# Mutating a helical minibinder against glutaredoxin-2

The starting design was a helical minibinder of 63 residues, with its second and third helices resting against a mostly helical patch of mitochondrial glutaredoxin-2 from Dipnotetrapodomorpha. Every structure and outcome described here was computed, and none was measured.

Target sequence: MPVGSRMGSLQSTSVGLSNDAAVSQIQNIISDNCVVIFSKTTCPYCKMAKKLFEGLNVNYTAVELDTNTNGSLFQDILEQMTGGRTVPRVFINGTCVGGATDTQRLHDEGKLLPLVHQCQIKANS

Starting binder sequence: QSAAELAEEIIRILEEVIREKNSPVLEQYREYFRGVLRRAAARGASRERLLRIKRNMLEFLNQ

Modelled complex:
């Protein structure tokens, strides 16, 4: 006699966080770190943005969305917050400056390092 | 006046301002400003673009 289980299935999905918890986590990351790059490990534009900061001797925090259980949820929230879904998403002093080309444009205009030093100077004093 | 010549003139002006401010914090920007202006000139930046970069850097130096 077959016995069907009516009990709920195991929820083995990779969705770990509620939407509200994920929003709070993103907000904490960008408020706790001067430069944050939401990134994917295989993305060429993400590497470009990282190299730009490395060339300026600027420390940054990279959040790799392709290795994070909640990566797609983070990307959806970042789109709602910033108007852009693409990686990289670059934050300086809690404010989104855009993607790799936006970051490069700030540098080319002489504005990038002064902007970073506002939060690096504050954090180090 | 070439882009390279204008960039070097702007660098001299910015470094004069930095020296007059007599601030160790602002001294760290010499190499950064040189790099930005020289790269822009090497890439063929217009006079108007180089002067815009000068303005941005002066605004920062004068806070």
């Amino acid at each position: 006699m077959p016995v069907g289980s009516r009990m709920g299935s195991l929820q083995s999905t990779s969705v770990g966080l509620s939407n509200d918890a994920a929003v709070s986590q993103i907000q904490n990351i960008i408020s706790d770190n001067c430069v944050v790059i939401f990134s994917k490990t295989t993305c060429p534009y993400c590497k470009m943005a990282k190299k730009l900061f490395e060339g300026l001797n600027v420390n940054y925090t990279a959040v790799e969305l392709d290795t994070n259980t909640n990566g797609s949820l983070f990307q959806d929230i970042l789109e709602q917050m910033t108007g852009g879904r693409t990686v990289p998403r670059v934050f300086i002093n809690g404010t989104c400056v855009g993607g790799a080309t936006d970051t490069q444009r700030l540098h080319d205009e002489g504005k990038l390092l002064p902007l970073v030093h506002q939060c690096q100077i504050k954090a180090n004093s | 006046q070439s882009a390279a010549e204008l960039a070097e003139e702007i660098i001299r002006i910015l470094e004069e301002v930095i020296r007059e401010k007599n601030s160790p914090v602002l001294e760290q920007y010499r190499e950064y400003f040189r790099g930005v202006l020289r790269r822009a000139a090497a890439r063929g930046a217009s006079r108007e673009r180089l002067l815009r970069i000068k303005r941005n850097m002066l605004e920062f130096l004068n806070q």

On binder helix 2, Y32 nestled among target residues L56, H107, G110, L113 and P114 and hydrogen-bonded to the backbone of L112 and L113. Binder Y29 lay against the target's L113, P114 and H117, with a hydrogen bond to H117, while binder R39 made a hydrogen bond to H107 and a salt bridge with D108.

On binder helix 3, I53 leaned on target E109 and F60 on target P114. Binder N56 touched K111 and hydrogen-bonded to the backbone of E109.

Each variant was built from, and compared with, the best design so far, called the template. Mutated residues always belong to the binder, and their contact partners to the target.

## I18F/V25E

Neither I18 in helix 1 nor V25 in helix 2 had a steady contact with the target. The variant came out ahead in the prediction and became the template.

The new side chains made no steady contact either. Elsewhere, binder Y32 gained a hydrogen bond to H107 but left P114, binder V36 met G110, and binder N56 lost its bond to E109. These mixed shifts do not clearly explain the gain.

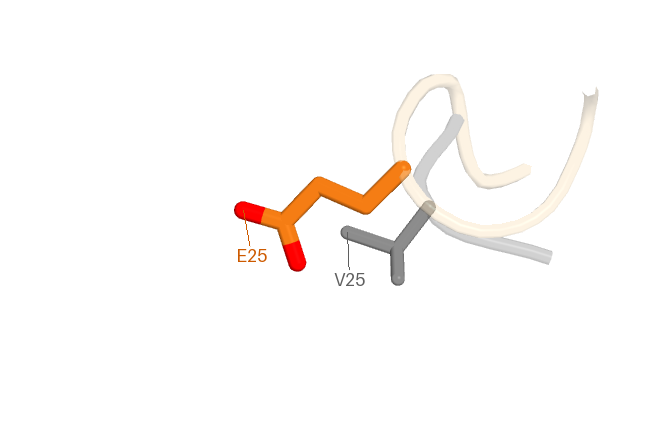
V25E, with the old side chain gray and the new one orange; target residues, blue in close-ups, are too distant to be drawn here. Each close-up shows one of several predicted models, with close polar atoms joined by dashes; the text follows the consensus of the predictions, so the two can differ.

## R49A/R52T

In helix 3, R49 grazed D108 and E109, and R52 formed a salt bridge with E109. Replacing both arginines was predicted to be harmful.

Neither shorter residue kept a steady contact, and binder N56 slipped off K111. Losing positive charge beside two acidic target residues is a plausible cause.

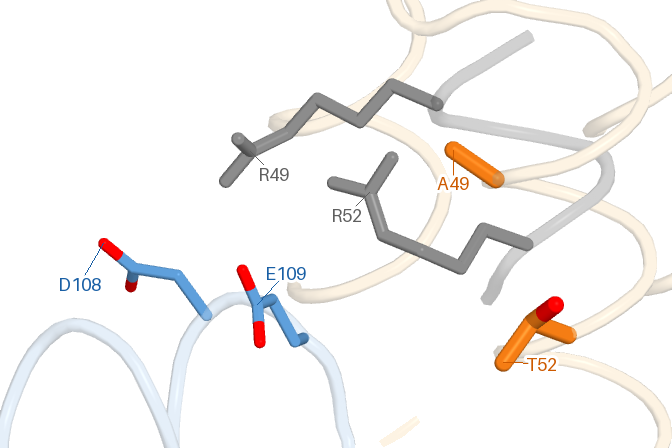
R49A/R52T beside target D108 and E109.

## Y29W/Y32L

Y29 touched L113, P114 and H117, and Y32 touched L56, H107, G110 and L113, each tyrosine hydrogen-bonding to its histidine. This variant came out far behind in the prediction.

It could not be placed on the target with confidence. Tryptophan is bulkier than tyrosine, and leucine lacks both ring and hydroxyl, so either could have spoiled the fit.

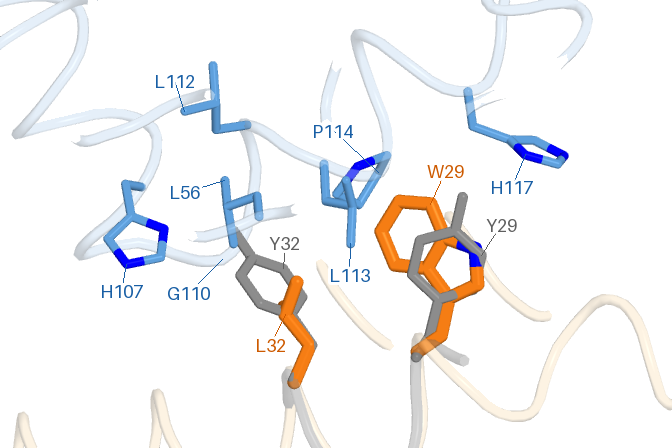
Y29W/Y32L laid onto the template's pose, with target L56, H107, G110, L112, L113, P114 and H117.

## Y32W/I53H

These mutations enlarged the ring of Y32, beside H107 and G110, and put histidine in place of I53, which rested on E109. The prediction put the pair behind the template.

The binder adopted a different pose, with W32 against target Y45, M48 and T101 and H53 lacking a steady partner. The indole may have been too large for the original site.

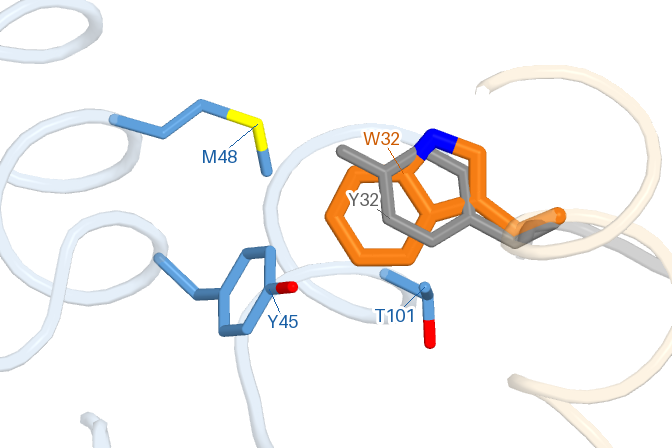
Y32W, with the old binder laid onto the new pose, near target Y45, M48 and T101.

## I53R/F60N

Two nonpolar residues of helix 3 became polar: I53, which lay on E109, and F60, which covered P114 and H117. The change was predicted to be very harmful.

No reliable pose emerged. Arginine might seem a natural partner for E109, but any attraction apparently failed to make up for the lost nonpolar packing.

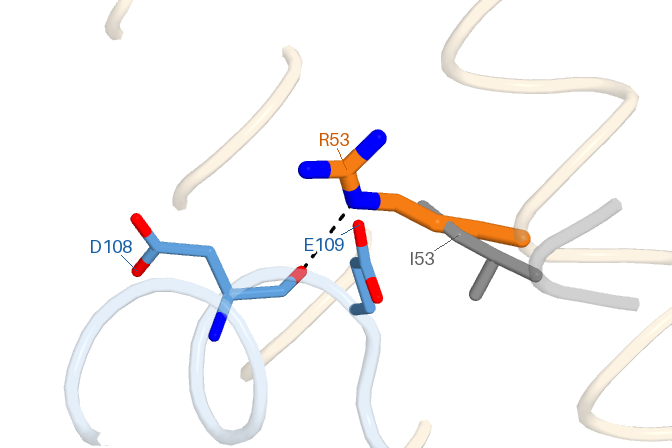
I53R near target D108 and E109.

## Y32H/F60M

Histidine replaced Y32, the hydrogen-bond partner of H107, and methionine replaced F60 over P114 and H117. The variant fell far behind in the prediction.

Its placement was uncertain. Histidine has a shorter reach than tyrosine, and methionine lacks the flat face that aromatic rings offer to proline; either difference could have mattered.

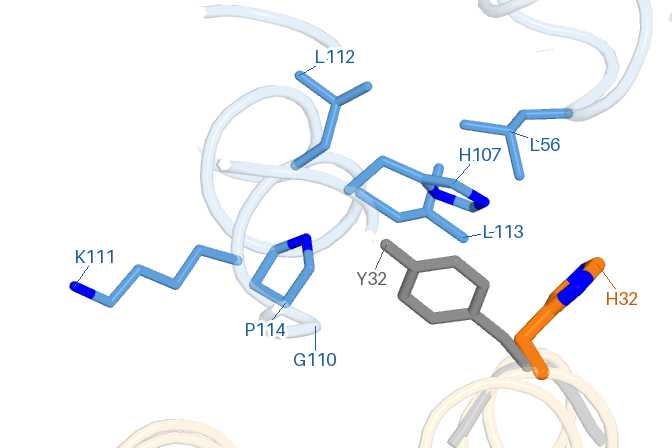
Y32H laid onto the template's pose, with target L56, H107 and G110 through P114.

## Y32K/R43N

Y32 sat between L56, H107, G110 and L113, whereas R43 only brushed D108. Together the mutations were predicted to be strongly harmful.

No convincing complex formed in the model. Lysine would bring a flexible, charged chain into a partly nonpolar site, a likely penalty, though R43N may have contributed.

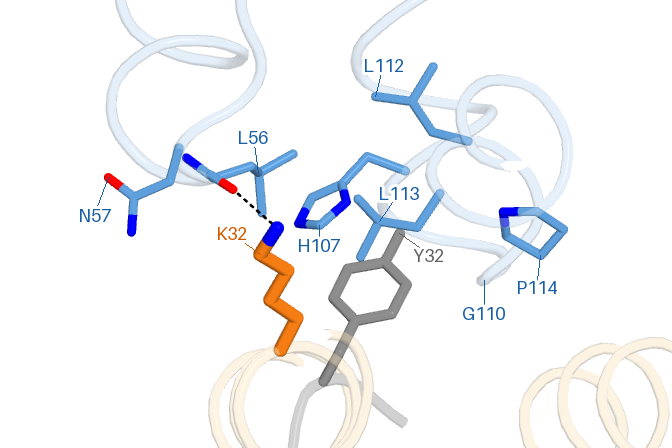
Y32K with target L56, N57, H107, G110, L112, L113 and P114.

## Y32V/F60W

This pair shrank Y32, which spanned L56 and H107, and enlarged F60, the neighbor of P114 and H117. In the prediction it trailed the template by a wide margin.

The binder found no dependable position. Valine probably could not fill the tyrosine's space, and extra bulk on another helix would be unlikely to compensate.

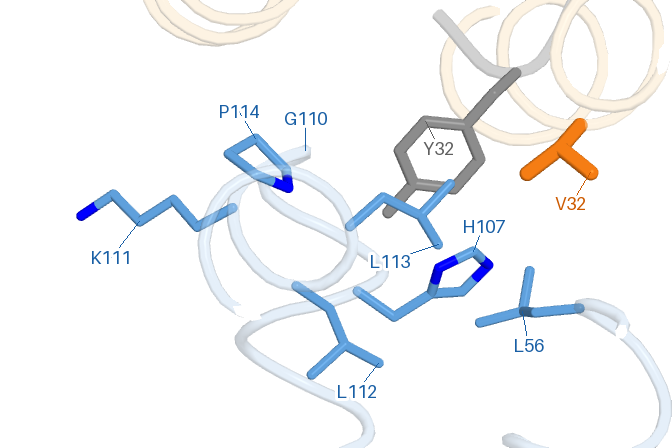
Y32V with target L56, H107 and G110 through P114.

## F33V/I53Q

F33 in helix 2 touched P114, and I53 in helix 3 touched E109. Exchanging them for valine and glutamine was predicted to do great harm.

The pose was left unresolved. Both mutations reduced nonpolar surface, which may have weakened the interface or the packing between the binder's own helices.

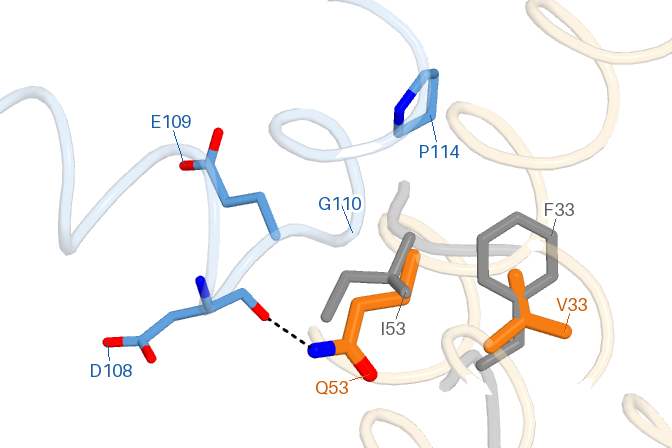
F33V/I53Q with target D108, E109, G110 and P114.

## Y32F/R49S

Y32, hydrogen-bonded to H107, lost only its hydroxyl, while R49, at the fringe of D108 and E109, became serine. The result came out far behind in the prediction.

Even with the ring retained, no trustworthy pose appeared. This suggests that the hydroxyl mattered, although the simultaneous loss of charge at position 49 prevents a firm conclusion.

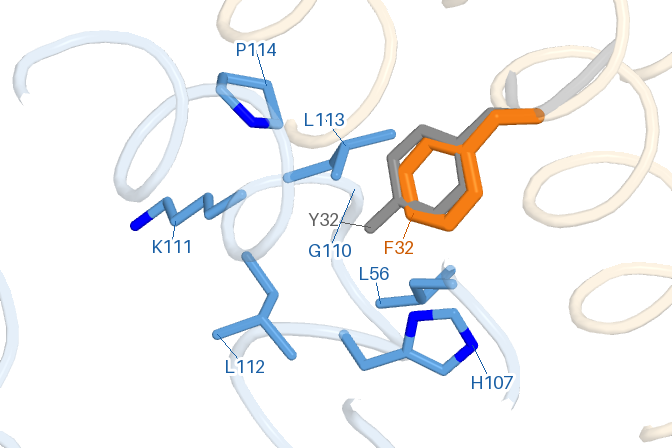
Y32F laid onto the template's pose, with target L56, H107 and G110 through P114.

## Y32M/V36R

Y32 and V36, a turn apart on helix 2, both contacted G110. Substituting methionine and arginine was predicted to be highly harmful.

The variant had no well-defined placement. Glycine lets a neighboring helix approach closely, so arginine may have been crowded there, while methionine could not reproduce the tyrosine's ring or hydroxyl.

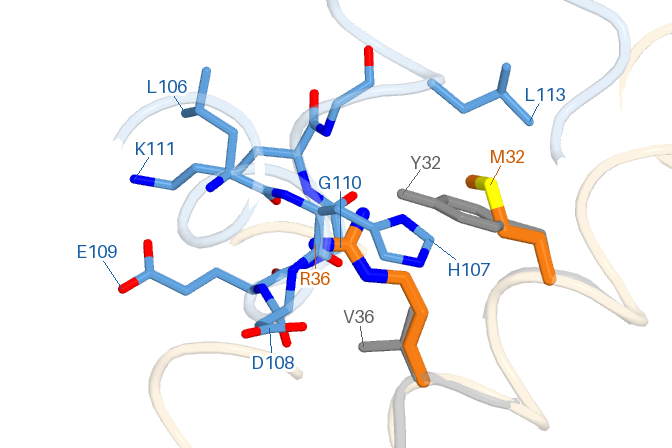
Y32M/V36R laid onto the template's pose, with target L106 through L113.

## F33M/F60Q

F33 and F60 met P114 from different helices, and F60 also reached H117. Without these rings, the design came out far behind in the prediction.

No contacts could be assigned with confidence. Proline stacks well against aromatic faces, and removing two of them probably left P114 poorly covered.

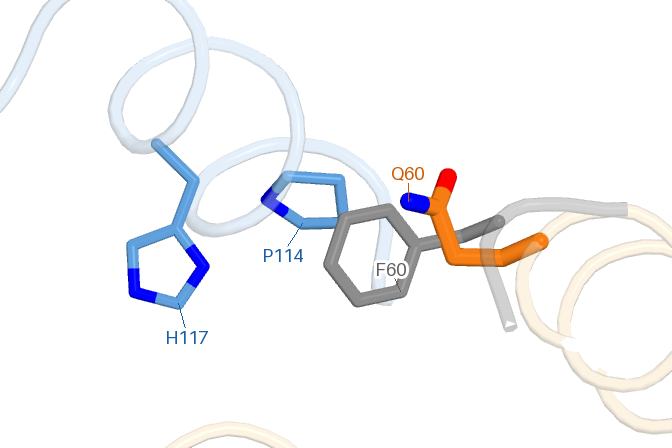
F60Q with target P114 and H117.

## R43N/N56R

R43 lightly touched D108, and N56 lay against K111. Swapping their residue types was predicted to be severely harmful.

The model gave no secure pose. An arginine at position 56 could repel or crowd K111, although its effect was not separated from that of R43N.

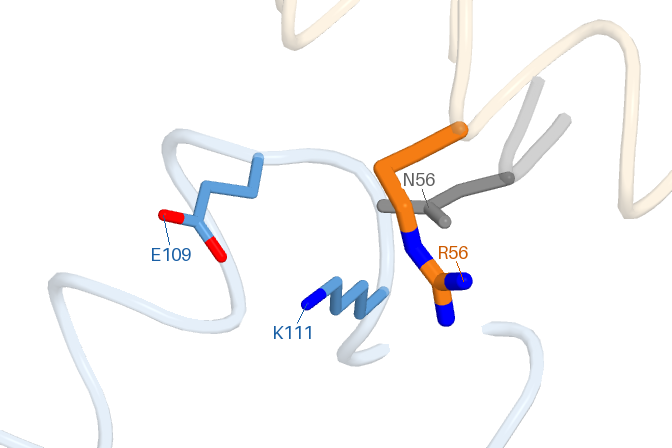
N56R near target E109 and K111.

## R43H/R49K

Both arginines made only glancing contacts, R43 with D108 and R49 with D108 and E109. The mutations were predicted to be harmless but brought no clear gain, so the template stayed.

Neither new residue held a steady contact. Those light touches seem to have been dispensable in this template, and lysine also preserved the charge at position 49.

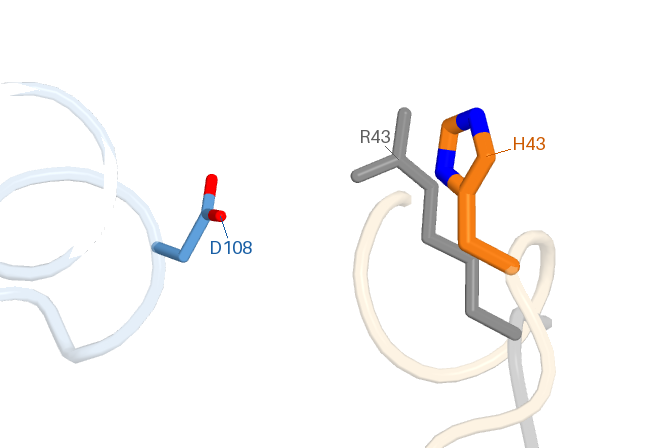
R43H near target D108.

## L26K/M57I

L26 in helix 2 had no steady target partner, and M57 in helix 3 just skimmed G110. This variant came out far ahead in the prediction and became the template.

K26 grazed H117, while I57 made no steady contact. Binder E25 now rested on H117, and binder N56 recovered its hydrogen bond to the E109 backbone. The mutations may have helped their neighbors settle onto the target, but neither can be credited alone.

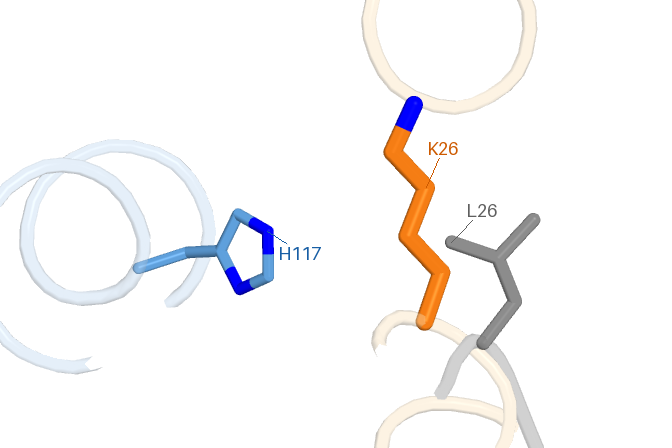
L26K near target H117.

## R43Y/I53L

In the new template, R43 formed a salt bridge with D108, and I53 still leaned on E109. The pair of mutations was predicted to be very harmful.

L53 kept the E109 contact, but Y43 had no steady partner. Binder Y29 and Y32 gained contact with P114, and Y32 bonded to the L113 backbone. Meanwhile, binder E25 left H117, F33 left P114, and R39 lost its bond to H107. Position 43 had accepted histidine when its contact was marginal, so either the salt bridge had since become important or leucine's different branching shifted the helices.

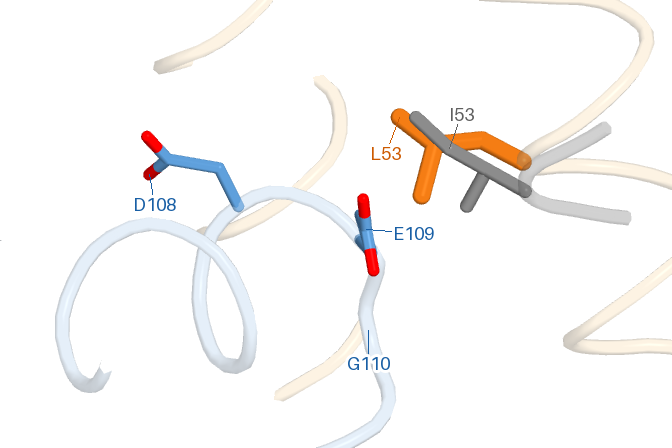
I53L with target D108, E109 and G110.

## F33M/F60Y

F33, against P114, became methionine, and F60, against P114 and H117, gained a hydroxyl. The prediction placed this variant far behind.

It could not be docked reliably. Keeping a ring at position 60 was not enough, perhaps because the ring at 33 was needed too or because the hydroxyl fitted poorly.

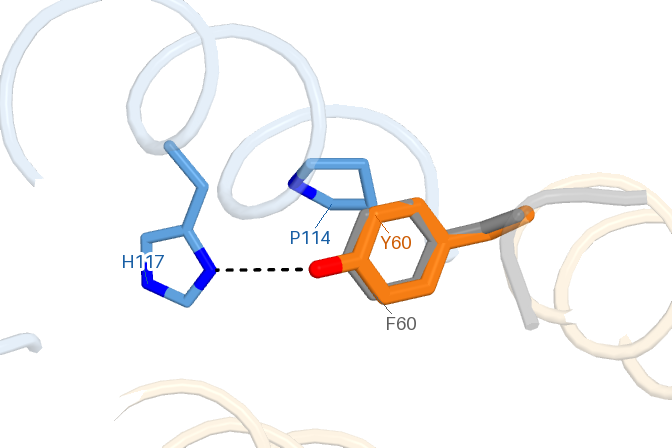
F60Y with target P114 and H117.

## Y32V/N56E

Y32 now hydrogen-bonded to both the side chain and the backbone of H107, while N56 bonded to the E109 backbone and touched K111. Mutating both was predicted to cause a large loss.

No credible pose remained. Valine cannot make the tyrosine's bonds, and glutamate, unlike asparagine, cannot donate a hydrogen bond to a backbone carbonyl, so both helices probably lost an anchor.

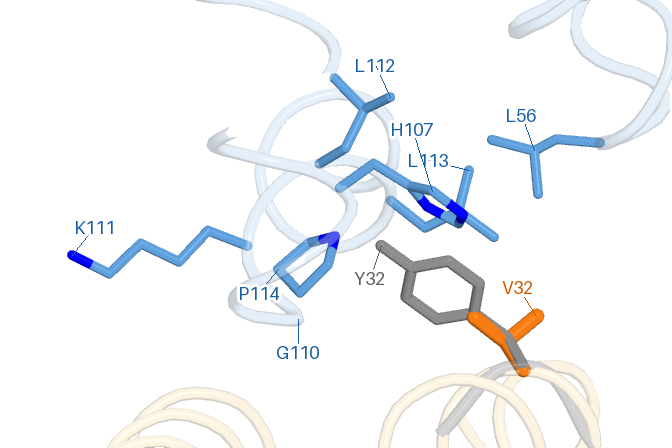
Y32V laid onto the template's pose, with target L56, H107 and G110 through P114.

## I18F/V25E/L26K/M57I and what the target favors

The best design carried I18F/V25E/L26K/M57I. It came out far ahead of the starting design in the prediction, with a confidently modelled interface.

Final binder sequence: QSAAELAEEIIRILEEVFREKNSPEKEQYREYFRGVLRRAAARGASRERLLRIKRNILEFLNQ

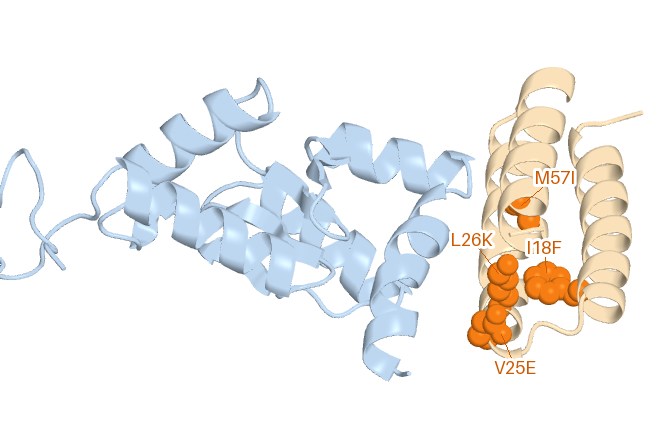
The whole final complex, with the target pale blue, the binder pale orange and the I18F/V25E/L26K/M57I side chains as orange spheres.

The predictions favor a tyrosine at binder position 32, its ring among target L56, H107, G110 and L113 and its hydroxyl bonded to H107. Around it they favor more aromatic rings: Y29 against L113 and H117, F33 against P114, and F60 against P114 and H117. Every variant that altered one of these four fell behind, although mutations always came in pairs, so individual roles remain inferences.

Along the target's stretch from H107 to K111, the predictions favor a compact V36 over G110, a branched, nonpolar I53 on E109, and a neutral N56 amide bonded to the E109 backbone. Binder arginines suit this acidic edge, with R39 reaching H107 and R43 pairing with D108.

They argue against resizing the aromatic residues, placing charge at positions 36, 53 or 56, or stripping the positive charge from 49 and 52 together. The predicted gains came from keeping the central contact residues and changing positions that had little or no contact with the target.